Student: The target is an HTH-type transcriptional regulator protein.

Its sequence is: MGTRKKTERTNGPRHHIRDWRKYRGLTQEQLAGRLGVVTSSVSQLETGKQGYSQPMLEAIAEALGCEPADLLNVDPFKEGEVIDLMRLIDDRNRDQAIRVLRALTGTGS

The starting minibinder is: DNLSKKEKLFLKLLALKYFLKVSAESGLSYAEVVRKAQKKMEKYLRKNYGKKAKKYIKFAKKDFKIIDKLQ

The predicted pose of the binder on its target:
Amino acid sequence: MGTRKKTERTNGPRHHIRDWRKYRGLTQEQLAGRLGVVTSSVSQLETGKQGYSQPMLEAIAEALGCEPADLLNVDPFKEGEVIDLMRLIDDRNRDQAIRVLRALTGTGS
Amino acid sequence: DNLSKKEKLFLKLLALKYFLKVSAESGLSYAEVVRKAQKKMEKYLRKNYGKKAKKYIKFAKKDFKIIDKLQ
């Protein structure tokens, strides 16, 4: 018996593009608008029906505010908040971020 | 309360994330930043956490009061 499931498990949709879109709160139409493509192109990319080029992957990452590697390797519903926070903290906001974090944890009172 | 330590930490980090994101926008007072960040986080929680959203939002309101006082 052949199995549809015998495709390599690591080779299903090989990316988290749909997960990142949903995590950012965008519809397929909204993402398509940011990319300058029709909505069906986003649908086909997300299901694996259409492949992506490196430039397209980079454009999606820019539209979703993450790195191209995140789209391939990171489930945003598991790790997205920590990743987003670490990337938001910079020299300009570090002191404010620390001050807020201390206040919210209750240990800095 | 009905929240685990991990859930509380998650919600505190999420509040900080929204606060920092909105703080980067120009033209907003501190109070406006806090209010907008809270609204954005509450919208996200309603969209993504179903029945849990109400208790998460209740917890987040306490944290945004703390942030509001830090001005």

Tutor: All structures and binding changes here are computed predictions, not measurements.

Student: Does Lys12Phe reduce the binder's predicted affinity for the target?

Tutor: No, it stays about level. The lysine lies against the target's Leu104 and hydrogen-bonds to its backbone. Phenylalanine trades that bond for contact with neighboring Thr105, so gain and loss may cancel. The starting design remains the parent.

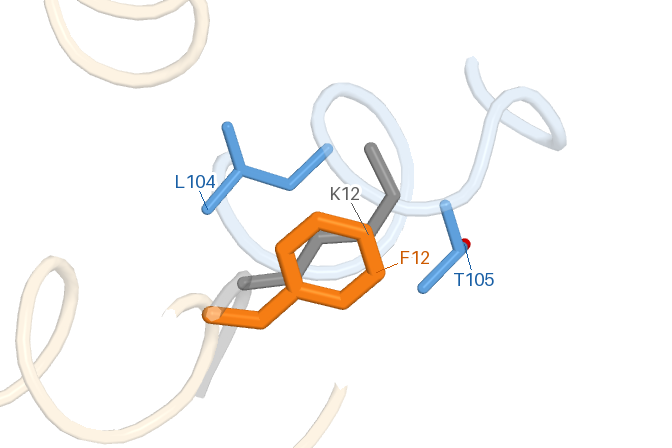
Lys12Phe beside target Leu104 and Thr105, with the old side chain gray, the new one orange and target residues blue. Each close-up shows one of several predicted models, with close polar atoms joined by dashes; the text counts only contacts that most of the models share.

Student: Is Ile66Val expected to increase affinity?

Tutor: No real change is expected, and it is not kept. Valine is one carbon smaller but still reaches the target's Ala103 and Leu104.

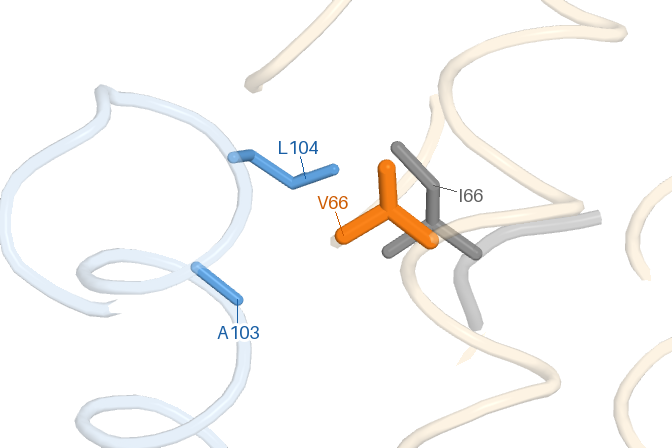
Ile66Val beside target Ala103 and Leu104.

Student: What is the expected affinity change for the Lys47Ser variant?

Tutor: None to speak of. Lysine only grazes the target's Gly25, so there is probably little to lose when the shorter serine makes no lasting contact. The parent stays.

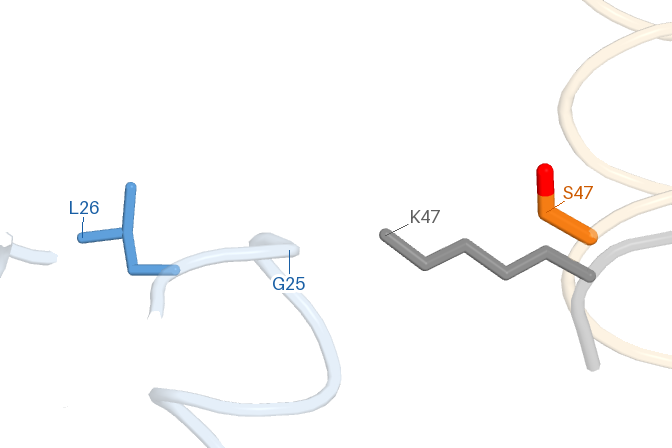
Lys47Ser with target Gly25 and Leu26.

Student: Is Lys47Arg an upgrade?

Tutor: It is predicted to be more of a sidegrade, so this variant is set aside. Arginine keeps the positive charge and, like lysine, just brushes target Gly25.

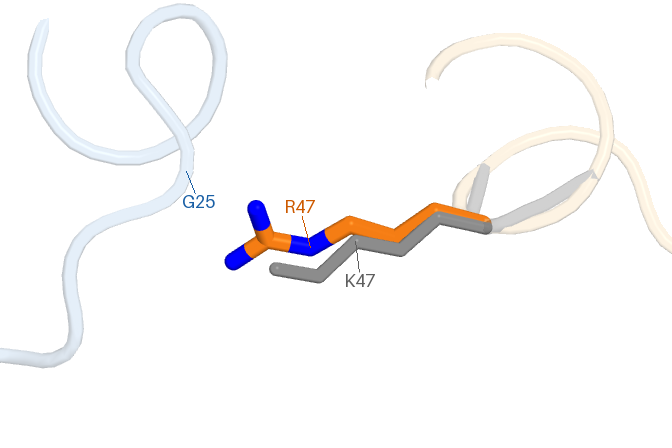
Lys47Arg near target Gly25, with the old binder overlaid on the new pose.

Student: Could Ile67Val cost the binder some of its grip?

Tutor: No, the modelled grip stays much as before. Both branched, nonpolar side chains rest on the target's Val100 and Leu104. The parent keeps isoleucine.

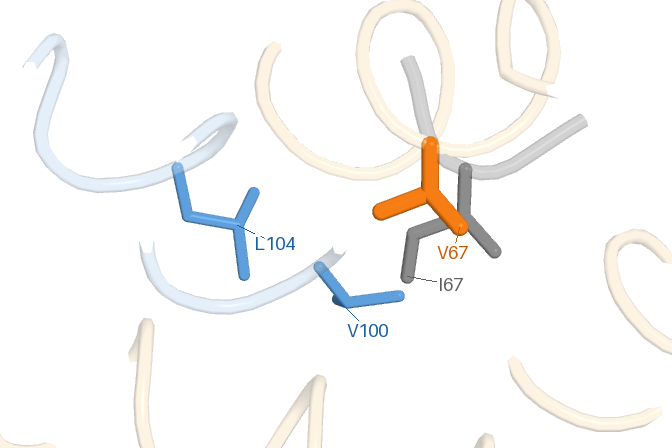
Ile67Val beside target Val100 and Leu104.

Student: Do Lys17Met and Ile67Val together reduce affinity?

Tutor: Yes, predicted affinity falls, and the pair is dropped. The binder's Lys17 forms salt bridges with target Glu81 and Asp84. Uncharged methionine touches target Leu85 and avoids the like charge of target Arg24, but forms neither bridge. Since Ile67Val alone is neutral, losing the lysine is the likelier cause, though here the valine also slips off target Val100.

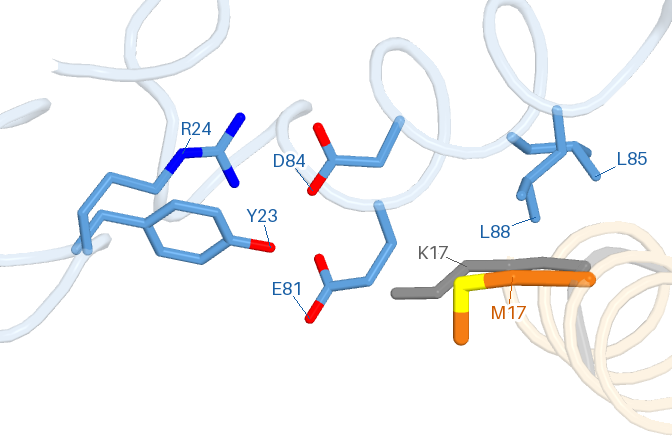
Lys17Met among target Tyr23, Arg24, Glu81, Asp84, Leu85 and Leu88.

Student: Is Phe10Gln with Lys12Ile expected to increase affinity?

Tutor: Yes, an increase is expected, and this variant becomes the parent. At binder position 10, a nonpolar ring against the target's charged Glu81 gives way to a polar amide that skims Glu81 and Phe77. Isoleucine at 12 loses the backbone hydrogen bond but covers target Leu104 and Thr105. Either may suit its surroundings better, but their effects cannot be separated. The gain comes despite binder Lys17 losing its bridge to target Glu81.

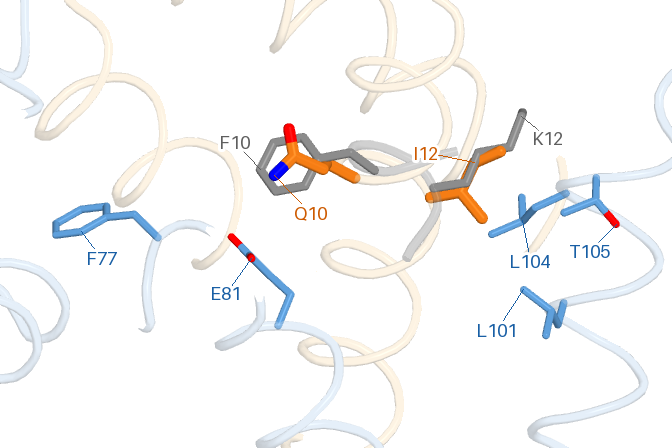
Phe10Gln and Lys12Ile with target Phe77, Glu81, Leu101, Leu104 and Thr105.

Student: What affinity change is expected from Tyr44Met plus Leu70Trp?

Tutor: A decrease, so neither is kept. The binder's Leu70 sits against target Arg99, Val100 and Ala103, and its backbone hydrogen-bonds to that arginine. Tryptophan, perhaps too bulky, retains only Ala103. Methionine at 44 also gives up a light touch on target Tyr23, so either substitution could be responsible.

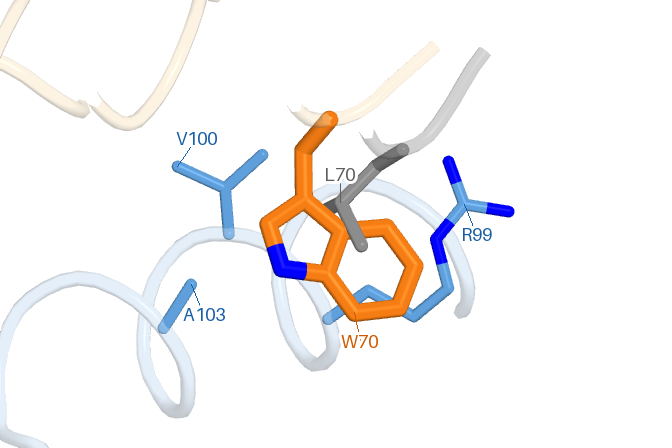
Leu70Trp beside target Arg99, Val100 and Ala103.

Student: Is Leu20His with Ile66His an upgrade?

Tutor: No, a large downgrade is predicted, and the parent stays. Binder Leu20 normally meets target Asn93 and Ala97, while binder Ile66 meets target Ala103 and Leu104. Polar rings may fit these spots poorly, but the variant cannot be placed reliably on the target, so its contacts offer no explanation.

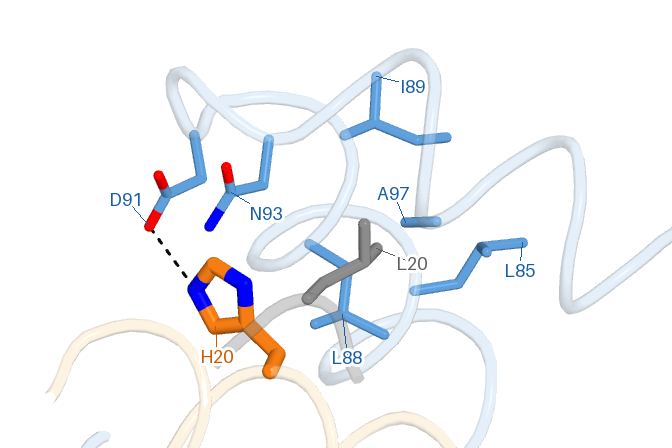
Leu20His with target Leu85, Leu88, Ile89, Asp91, Asn93 and Ala97.

Student: Could Lys47Arg cost the current parent some grip?

Tutor: No, the computed grip tightens, making this the new parent. Lysine here hydrogen-bonds to the backbone of target Gly25. Arginine lies against that glycine and bonds to the backbone of target Tyr23, while binder Gln10 gains a bond to the backbone of target Phe77. The same substitution is neutral in the starting design, so its value seems to depend on the rest of the binder.

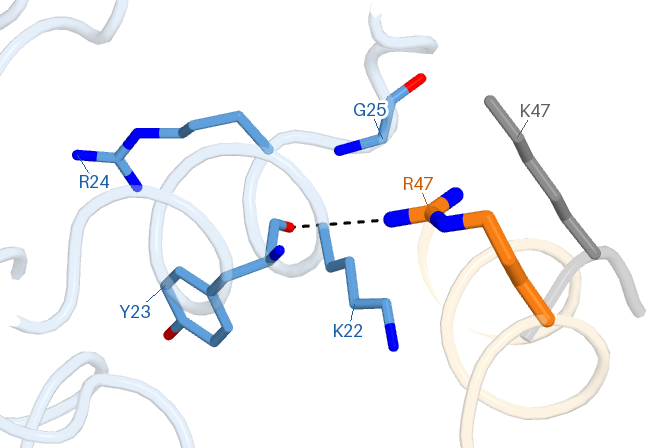
Lys47Arg beside target Lys22, Tyr23, Arg24 and Gly25.

Student: Does Tyr44Met alone reduce affinity?

Tutor: Yes, it is predicted to, and it is discarded. In this parent the tyrosine nestles against the target's Tyr23 and Phe77. Methionine holds neither, which suggests these aromatic residues favor a ring as their partner.

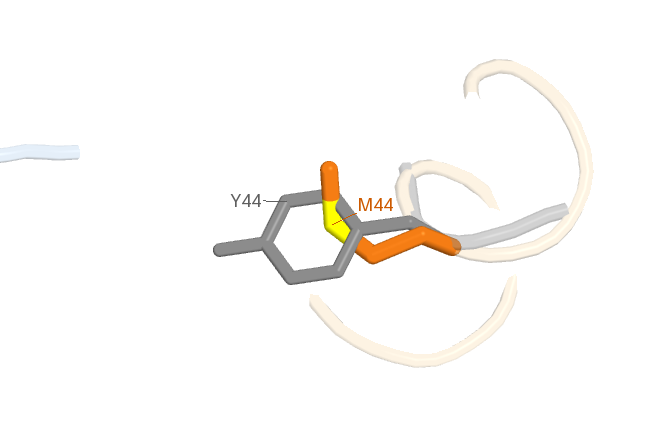
Tyr44Met, with the old binder overlaid on the new pose and no target residue near enough to draw.

Student: Is Tyr44Lys expected to increase affinity?

Tutor: No, a large decrease is expected, so tyrosine stays. Lysine loses both aromatic contacts and the binder shifts, breaking the hydrogen bonds from its Gln10 and Lys17 to target Phe77 and Tyr23. A flexible, charged chain seems a poor replacement for the ring.

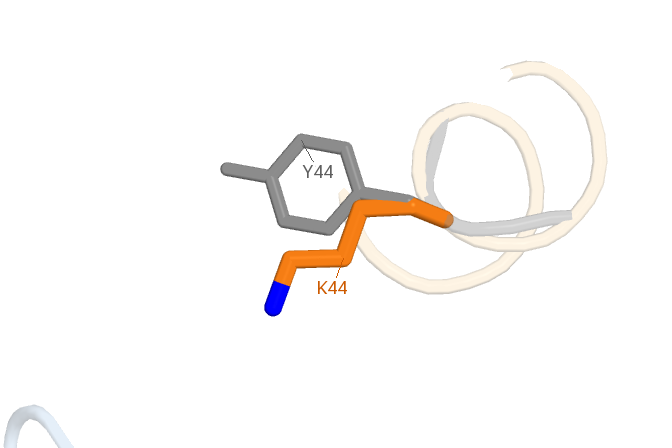
Tyr44Lys, with the old binder overlaid on the new pose and no target residue within drawing range.

Student: What is the expected affinity change for Leu16Trp?

Tutor: A large decrease, and it is rejected. Leucine fits among the target's nonpolar Leu85, Ala97, Val100 and Leu101. Tryptophan exchanges Leu85 for target Ile89 and bonds to the Ala97 backbone, but the binder moves, and its Gln10, Leu14 and Lys17 each lose a contact. The big ring probably crowds the site.

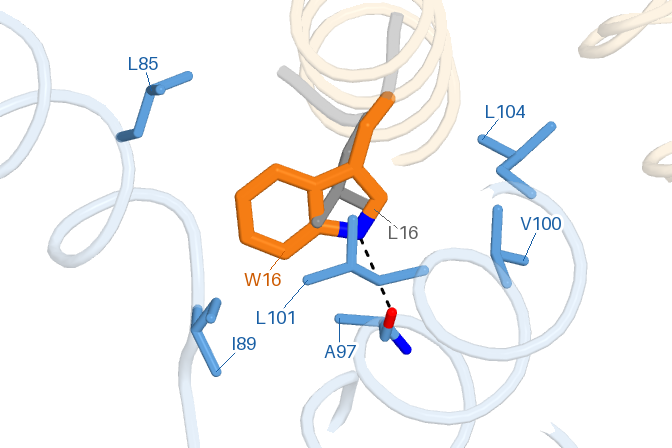
Leu16Trp among target Leu85, Ile89, Ala97, Val100, Leu101 and Leu104.

Student: Is Ile66Asn an upgrade?

Tutor: No, the prediction is a sidegrade. Asparagine leaves target Ala103 and Leu104 and hydrogen-bonds to target Thr107, apparently an even trade. The parent is unchanged.

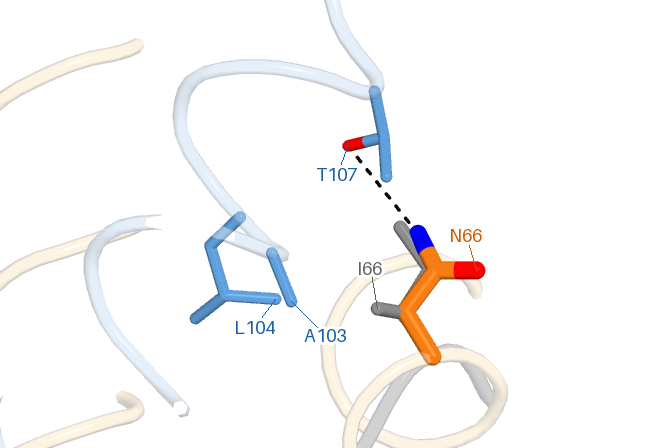
Ile66Asn with target Ala103, Leu104 and Thr107.

Student: Could Phe19Leu cost some grip?

Tutor: Yes, the modelled grip loosens, so phenylalanine stays. Its ring lies on target Gln96 and Val100, which leucine hardly reaches. Binder Leu20 also loses target Ile89 and Ala97, and that indirect effect may contribute.

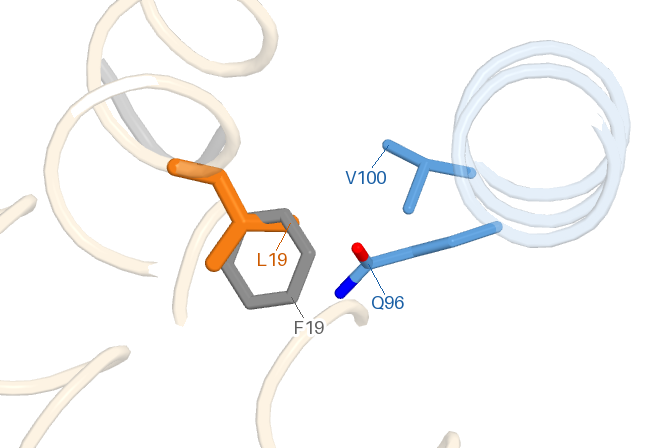
Phe19Leu beside target Gln96 and Val100.

Student: Does Tyr44Trp reduce affinity?

Tutor: No, it raises predicted affinity and is carried forward. Tryptophan keeps the contacts with target Tyr23 and Phe77 and adds a hydrogen bond to the Tyr23 backbone. A broad ring bearing an NH donor plausibly serves both roles.

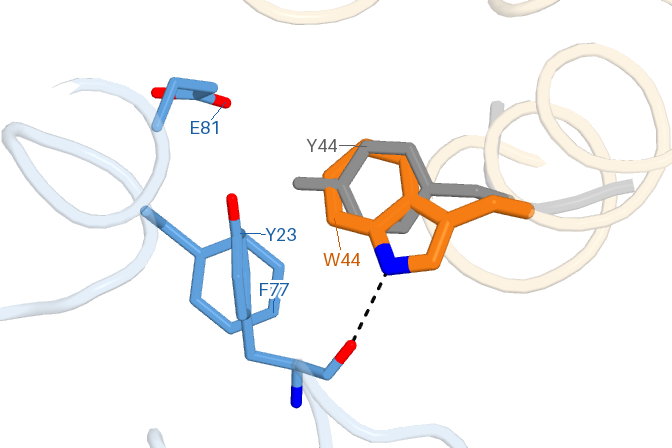
Tyr44Trp beside target Tyr23, Phe77 and Glu81.

Student: Is Phe19Ala expected to increase affinity?

Tutor: No, it is expected to stay about the same, and the parent stands. Alanine has no stable hold on target Gln96 or Val100. The contacts at this position don't explain why it is tolerated when leucine is not, though the parents differ and binder Leu20 keeps its partners here.

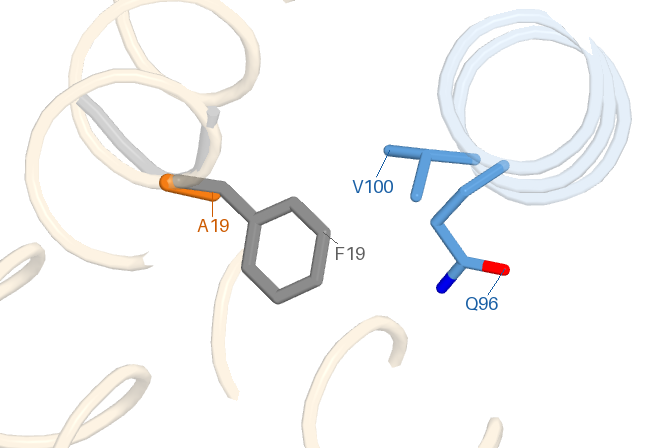
Phe19Ala with target Gln96 and Val100.

Student: What affinity change is expected for Phe19Tyr?

Tutor: None of note, so it is not adopted. Tyrosine preserves the ring's contacts with target Gln96 and Val100 and adds a hydrogen bond to the glutamine, which may merely replace bonds to water.

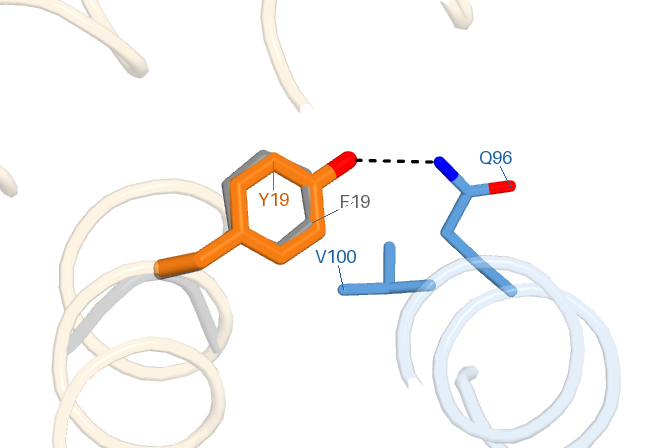
Phe19Tyr beside target Gln96 and Val100.

Student: Which design is best overall?

Tutor: The one carrying Phe10Gln, Lys12Ile, Tyr44Trp and Lys47Arg. It is predicted to bind far better than the start, with a confidently modelled interface.

Its sequence is: DNLSKKEKLQLILLALKYFLKVSAESGLSYAEVVRKAQKKMEKWLRRNYGKKAKKYIKFAKKDFKIIDKLQ

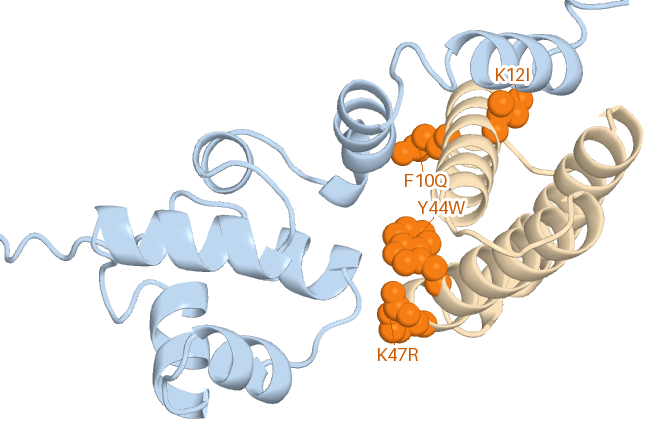
The final complex, with the target pale blue, the binder pale orange and the substituted side chains as orange spheres.

Student: What does this target want from a binder?

Tutor: The predictions favor medium-sized nonpolar side chains along the target's helical surface of Leu85, Ala97, Val100, Ala103 and Leu104. The binder supplies these with Ile12, Leu13, Leu16, Leu20, Ile67 and Leu70. They also favor an aromatic at binder position 44, with tryptophan the best tried, against target Tyr23 and Phe77. Around these, they favor binder Lys17 opposite target Asp84, binder Arg47 by target Gly25, and binder Gln10, introduced only alongside Ile12, bonding to the backbone of target Phe77 and Lys78.

Binder position 66 tolerates valine or asparagine, 67 tolerates valine, and 19 tolerates alanine or tyrosine. The predictions argue against tryptophan at 16, leucine at 19, and methionine or lysine at 44. Less certainly, because they come from paired substitutions, they also disfavor methionine at 17, tryptophan at 70, and histidines at 20 and 66 together.